The starting design was a 93-residue minibinder that rested its second and third helices against a DUF1330 domain-containing protein from Bradyrhizobium.

Target sequence: MTPTSKFARVTSAAVSLGFLALSGLHAQGTASAPAYVVNEVDVTDQAGFATYAKRQGELIDKFGGRFLARGGKAEAVAGTPLPHRITIYIFDSLAKAQAWHDAPEQAELAAIRDKAANFRSFIVEGCSACKPPAS

Starting binder: SQEEIEELAQELQQRREKIEDPDDAEFLQAFIEIMQRMLAAAAEKGEEGSDEELEKAVEQMEELREFAEDDGSPVADLFAEKKEEVVEILRQQ

Backbone model:
Amino acid sequence: MTPTSKFARVTSAAVSLGFLALSGLHAQGTASAPAYVVNEVDVTDQAGFATYAKRQGELIDKFGGRFLARGGKAEAVAGTPLPHRITIYIFDSLAKAQAWHDAPEQAELAAIRDKAANFRSFIVEGCSACKPPAS
Amino acid sequence: SQEEIEELAQELQQRREKIEDPDDAEFLQAFIEIMQRMLAAAAEKGEEGSDEELEKAVEQMEELREFAEDDGSPVADLFAEKKEEVVEILRQQ
Repeated sequence: MTPTSKFARVTSAAVSLGFLALSGLHAQGTASAPAYVVNEVDVTDQAGFATYAKRQGELIDKFGGRFLARGGKAEAVAGTPLPHRITIYIFDSLAKAQAWHDAPEQAELAAIRDKAANFRSFIVEGCSACKPPAS
Repeated sequence: SQEEIEELAQELQQRREKIEDPDDAEFLQAFIEIMQRMLAAAAEKGEEGSDEELEKAVEQMEELREFAEDDGSPVADLFAEKKEEVVEILRQQ
């Protein structure tokens, strides 16, 4: 092995560290950004939605998600009042959030949910450099 | 007895009228509606399915309790207490 390949050599010698140096640097740069699922919910049947919420909560857990906000009090900062219940959960990566969204259980859960609520949901990819997830 | 469940529902209705938080009031209203469904099922003529409907209603009470607890609503503790009272009333029948 010859360090001369380096002119890059700036003596990054240690990197050769070779073996794992690239992996180390790569790993530091390859941490997946988290993904957030934001839900705006207008519950029309509390008991029916409770069934959905329990089973969706179990599915979220199965994919490693966790709640950051779960129907807590919301206050408008600007604009008119917030008529909706807000839930937010986080996954370790967009890929995990997409796997959760694509799970075969979601079709039945959507049917239960849609009978019990008006619902808007979307996934937002986070920024690993600006706000690392608390996992 | 059906009368005991009716009395519990009336008690909860009075509590609902005094709740200021709209989310807590909606939780309590849903619990009351489950109790009203139980009363309707009990009034249903001679059907073995009424036992299944009563069991389903108790399960829905527990699901609603869990939902309220997850949301941080103080009515979750009330639901735990009242669900046990309903279960005891049903066992006496």

On the binder's second helix, Glu26 and Ala30 lay against target Gln46, and Ile34 against target Ala47. On the third, Glu63 packed against the target's helical Ala50, Thr51 and Lys54 and hydrogen-bonded to Thr51, while Leu64 met Gln46. Binder Phe67 covered target Phe49, Ala50 and Arg85. Binder Glu66, Asp70 and Asp71 formed salt bridges with target Lys54, Arg70 and Arg85, respectively, both arginines sitting on strands.

Every structure and effect on binding here was computed, not measured. Each round made substitutions in the reference, meaning the best binder up to that point.

Round 1 combined Asp70→Trp with Asp71→Tyr and was predicted to destabilize the complex severely. No reliable binding pose emerged. The aspartates had paired with target Arg70 and Arg85, so trading both charges for bulky rings at once plausibly cost too much.

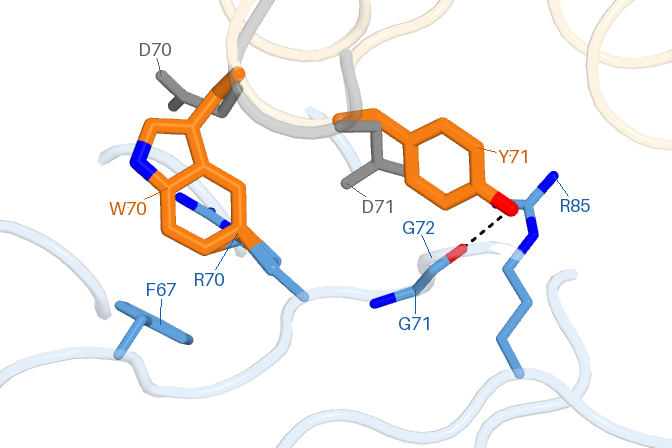
Asp70→Trp and Asp71→Tyr near target Arg70, Gly71 and Arg85, with old side chains gray, new ones orange and target residues blue. Here and below, any dashes link polar atoms that lie close in one sampled model; a bond that most other predictions lack is treated as absent in the text.

In round 2, Glu66→Arg and Asp70→Lys were predicted to be strongly destabilizing, again leaving the pose uncertain. Positive side chains replaced the acidic partners of target Lys54 and Arg70, which suggests that attraction had turned into repulsion.

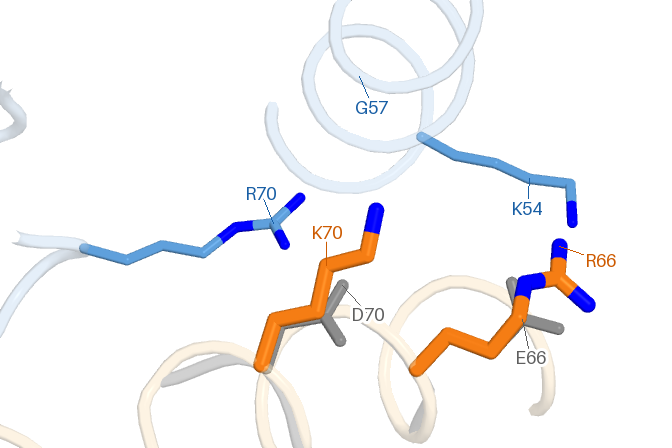
Glu66→Arg and Asp70→Lys, overlaid on the reference pose beside target Lys54 and Arg70.

Glu26→Arg and Asp70→Phe, in round 3, left predicted stability essentially unchanged, and neither was kept. Arg26 still lay against target Gln46, now joined by binder Phe27. Phe70 gave up the salt bridge to target Arg70 but stayed in contact, so that bridge appeared dispensable in this setting.

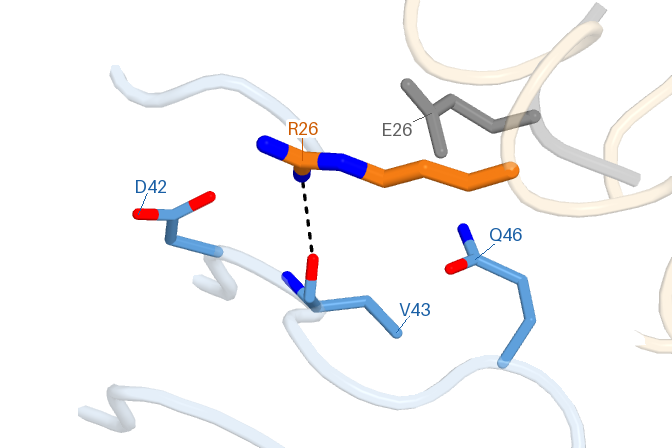
Glu26→Arg near target Asp42, Val43 and Gln46.

Round 4 paired Ile34→Tyr with Asp71→Glu, and the prediction was a much less stable complex. The binder could not be placed with confidence. Ile34 had touched target Ala47, where a tyrosine might not fit, while glutamate preserved the charge facing target Arg85 but lengthened its reach.

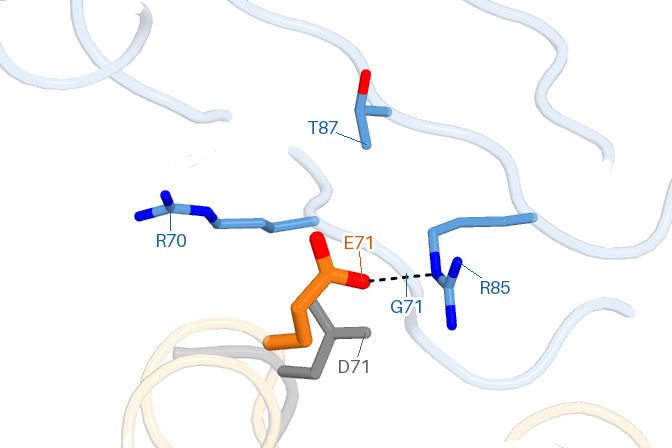
Asp71→Glu beside target Arg70, Gly71 and Arg85.

With Glu63→Ser and Asp71→Gln, round 5 brought a large predicted destabilization. There was no dependable pose to inspect. Serine was probably too short to reproduce Glu63's packing and hydrogen bond on the target helix, and neutral glutamine could not form a salt bridge with target Arg85.

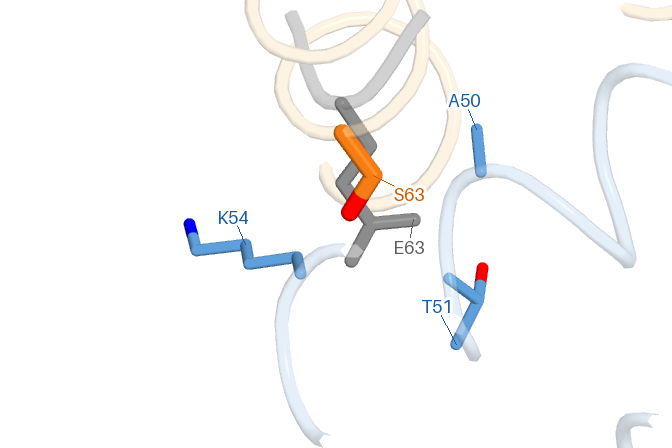
Glu63→Ser beside target Ala50, Thr51 and Lys54.

Round 6 introduced Glu26→Lys and Asp71→Glu, which were predicted to stabilize the complex and became part of the reference. Glu71 kept the bridge to target Arg85 and also reached target Gly71 in a loop. Lys26 only grazed target Gln46, but binder Phe27 came to rest on it. Since Glu71 was accommodated here, Tyr34 looked the likelier problem in round 4.

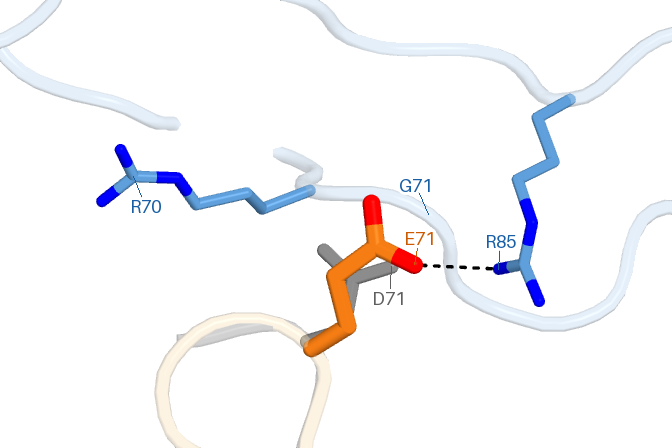
Asp71→Glu with target Arg70, Gly71 and Arg85.

For round 7, Glu20→Lys and Phe67→Tyr made no appreciable difference to predicted stability, so the reference stood. Binder position 20, in a loop, had no lasting target contact either way. Tyr67 retained target Phe49, Ala50 and Ala53 and let go of Gln46, which binder Lys26 now touched more fully. The added hydroxyl found no hydrogen-bonding partner on the target.

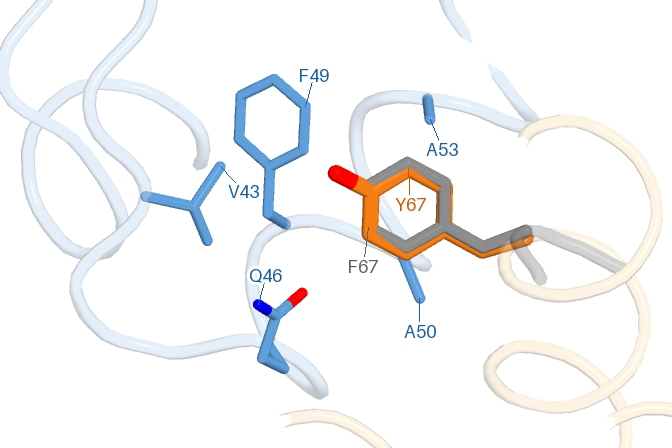
Phe67→Tyr among target Gln46, Phe49, Ala50 and Ala53.

Lys26→Tyr and Glu63→Tyr followed in round 8 and were predicted to destabilize the complex greatly. The pose became unreliable. Lys26 had only brushed target Gln46, whereas Glu63 had packed on target Ala50 and Thr51 and hydrogen-bonded to the latter. Rigid rings may have suited these sites less well than flexible chains.

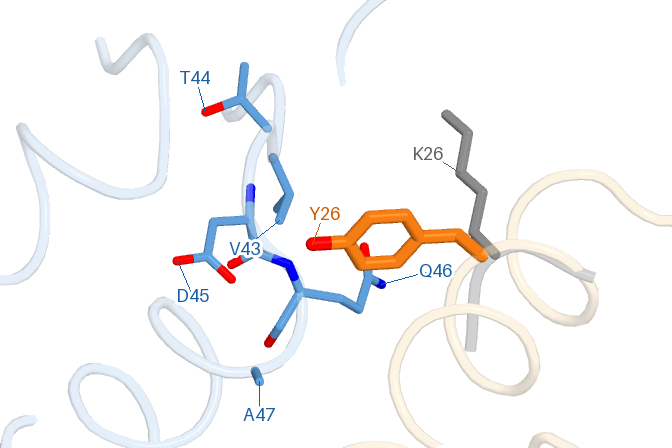
Lys26→Tyr, overlaid on the reference pose near target Asp45, Gln46 and Ala47.

In round 9, Phe27→Leu with Asp70→Asn was predicted to stabilize the complex, and both were carried forward. Leu27 maintained the contact with target Gln46, although binder Phe67 lost its own. Asn70, similar in size to aspartate but neutral, stayed against target Arg70 without a salt bridge. These contacts did not explain the gain.

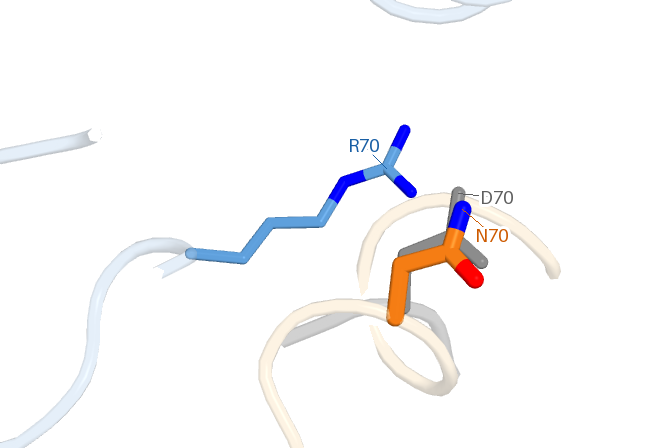
Asp70→Asn next to target Arg70.

Round 10 made Phe67→Leu and Glu71→Trp, yielding a complex predicted to be more stable and a new reference. Leu67 kept target Phe49 and Ala50 while releasing Ala53 and Arg85. Trp71 lost the salt bridge but spread over target Val43, Gly71 and Arg85, a good setting for a broad ring that can lie along an arginine.

Binder Asp23 took over the bridge to target Arg85, binder Asp21 formed another with target Lys73, and binder Ala30 left target Gln46. The smaller leucine may have made room for tryptophan, though their contributions could not be separated.

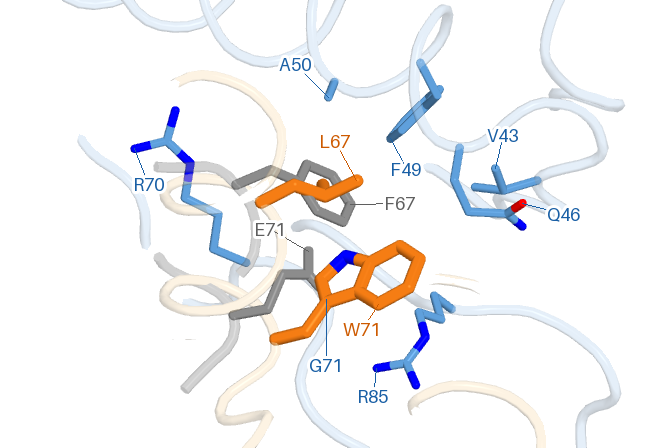
Phe67→Leu and Glu71→Trp among target Val43, Phe49, Ala50, Gly71 and Arg85.

Round 11 tested Lys26→Tyr with Asn70→Phe, and predicted stability fell sharply. No trustworthy pose remained to show whether the contacts with target Gln46 and Arg70 survived. Phe70 had been tolerated in round 3, while Tyr26 had also featured in round 8, which cast some suspicion on the tyrosine, although the surrounding binder had since changed.

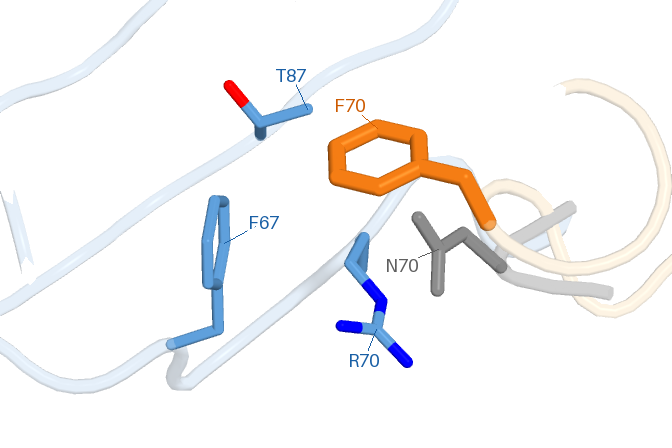
Asn70→Phe near the target's Phe67, Arg70 and Thr87.

Leu27→His and Asn70→Gln, in round 12, were predicted to destabilize the complex and were dropped. His27 made only faint contact with target Gln46, where leucine had packed. Gln70 added a hydrogen bond to target Arg70, and binder Trp71 reached target Phe49. Those additions may have been worth less than the packing lost at position 27.

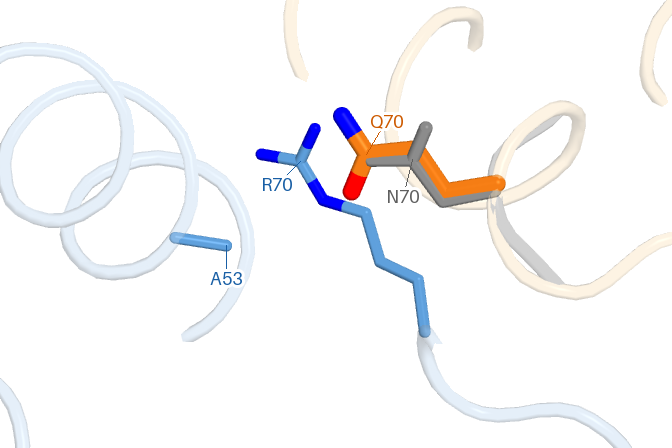
Asn70→Gln with target Ala53 and Arg70.

Round 13 restored two starting residues through Lys26→Glu and Leu67→Phe, at a large predicted cost in stability. Glu26 still met target Gln46, and Phe67 added target Ala53 to Phe49 and Ala50. However, binder Trp71 traded target Val43 for Phe49, and binder Glu63 lost target Ala50. Phenylalanine may have crowded the tryptophan, but the charge reversal at 26 could also have mattered.

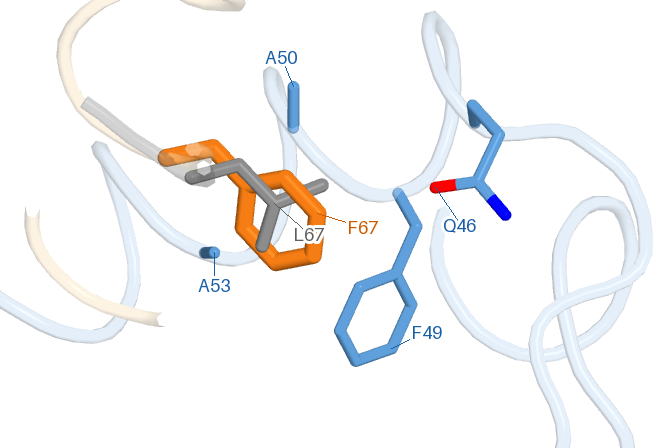
Leu67→Phe beside target Gln46, Phe49, Ala50 and Ala53.

In round 14, Asp23→Pro and Glu63→Leu were predicted to destabilize the complex substantially. Leu63 scarcely reached target Ala50, Thr51 and Lys54 and could not hydrogen-bond to Thr51. Pro23 touched target Arg85, whose salt bridge passed to binder Asp24, while binder Asp21 lost target Lys73. Added packing by binder Ala30 and Trp71 apparently could not replace the lost polar interactions.

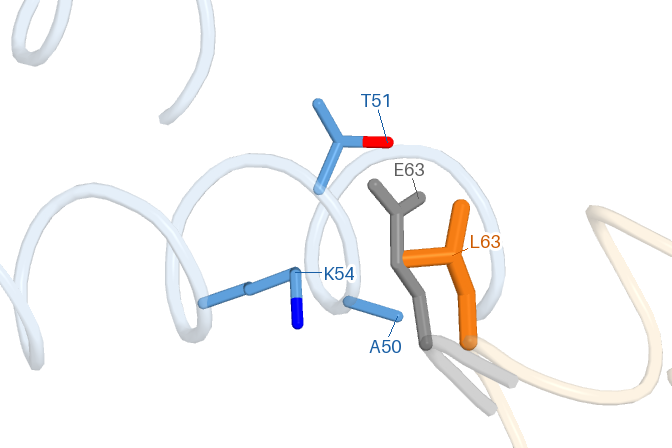
Glu63→Leu facing target Ala50, Thr51 and Lys54.

The prediction for round 15, Lys26→Ser with Asn70→Trp, was a far less stable complex. Locally it looked attractive: Ser26 hydrogen-bonded to target Gln46, and Trp70 packed on the target's Phe67, Arg70 and Thr87, with a backbone hydrogen bond to Arg70. Binder Asp23 also gained target His84, and binder Ala30 regained target Gln46. Yet binder Glu63 lost its packing on target Ala50 and Thr51, and binder Asp21 its bridge to target Lys73, suggesting a costly shift in the whole pose.

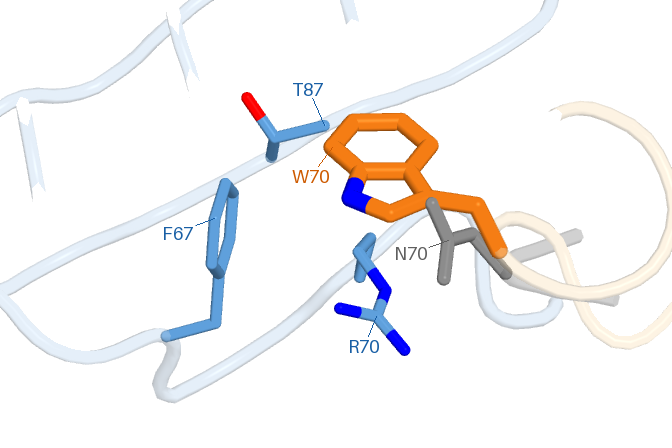
Asn70→Trp beside the target's Phe67, Arg70 and Thr87.

Round 16 combined Asp23→Phe and Glu63→Ala, with a strongly destabilizing predicted effect. Phe23 exchanged the salt bridge to target Arg85 for packing on it and on Val43. Ala63 reached only target Ala50, losing Lys54 and the hydrogen bond to Thr51. Binder Trp71 added target Val41, Phe49 and Arg70, but extra packing again seemed a poor trade for well-placed acids.

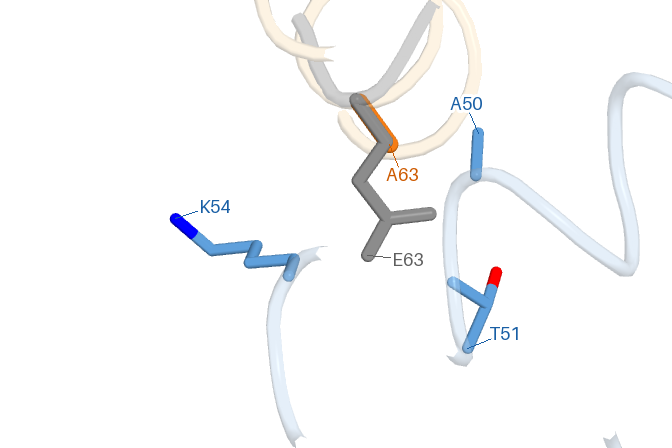
Glu63→Ala facing target Ala50, Thr51 and Lys54.

Leu27→Tyr and Glu66→Tyr in round 17 were predicted to destabilize the complex. Tyr27 still rested on target Gln46. Tyr66 packed against target Ala53 and Lys54 and hydrogen-bonded to target Arg70, while binder Asp23 gained target His84 and binder Trp71 gained target Phe49. The sacrificed salt bridge to Lys54 was a plausible cause, though the larger ring at 27 could have contributed.

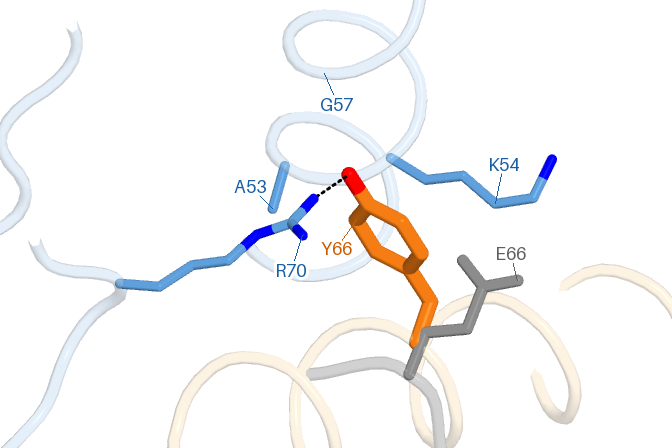
Glu66→Tyr near target Ala53, Lys54 and Arg70.

In round 18, Glu63→Asp and Trp71→Glu produced a steep drop in predicted stability. Asp63 kept target Ala50 and the Thr51 hydrogen bond but no longer reached Lys54. Glu71 recovered its bridge to target Arg85 and lost Val43, while binder Ala30 replaced Leu27 against target Gln46. Charge alone apparently could not stand in for the larger side chains.

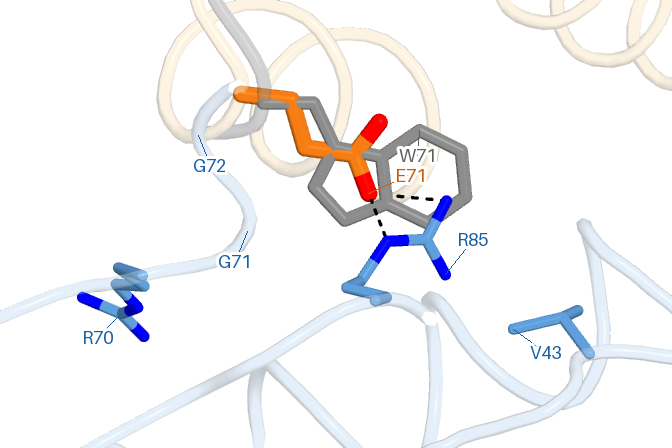
Trp71→Glu among target Val43, Gly71 and Arg85.

Round 19 brought Asp21→Lys and Trp71→Pro, which were predicted to destabilize the complex heavily. No convincing pose was found. Lysine put a positive charge where aspartate had paired with target Lys73. Proline removed the ring that had covered target Val43, Gly71 and Arg85, and may also have distorted the binder's third helix.

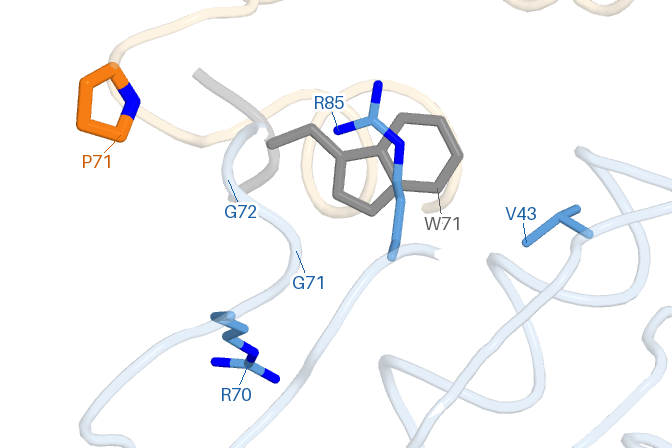
Trp71→Pro, overlaid on the reference pose near target Val43, Gly71 and Arg85.

The best design overall was the reference from round 10, which differed from the start by Glu26→Lys, Phe27→Leu, Phe67→Leu, Asp70→Asn and Asp71→Trp. It was predicted to form a far more stable complex than the starting binder, with a confidently modelled interface.

Final binder: SQEEIEELAQELQQRREKIEDPDDAKLLQAFIEIMQRMLAAAAEKGEEGSDEELEKAVEQMEELRELAENWGSPVADLFAEKKEEVVEILRQQ

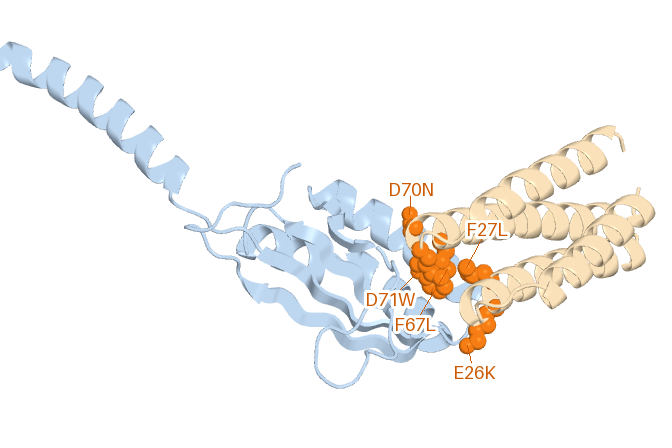
The whole final complex, with the target pale blue, the binder pale orange and side chains that differ from the start as orange spheres.

Because substitutions always came in pairs, any preference at a single position remained an inference. Overall, the predictions favored a nonpolar center surrounded by acids. Binder Trp71 supplied a broad ring over target Val43, Gly71 and Arg85, with the compact Leu67 beside it on target Phe49 and Ala50. Binder Leu64 packed on target Gln46, Ala47 and Ala50, while the flexible Lys26 and aliphatic Leu27 also met Gln46. A small, neutral Asn70 sufficed against target Arg70.

Around that center, the favored binder placed Asp21, Asp23 and Glu66 opposite target Lys73, Arg85 and Lys54, respectively. It also kept Glu63, long enough to span target Ala50 to Lys54 and able to hydrogen-bond to Thr51; every variant that replaced it fared far worse. The predictions argued against positive charges facing the target's basic residues, tyrosine at binder positions 26 and 34, proline at 23 or 71, and bulky additions that gained local contacts at the expense of Glu63's hold on the target helix.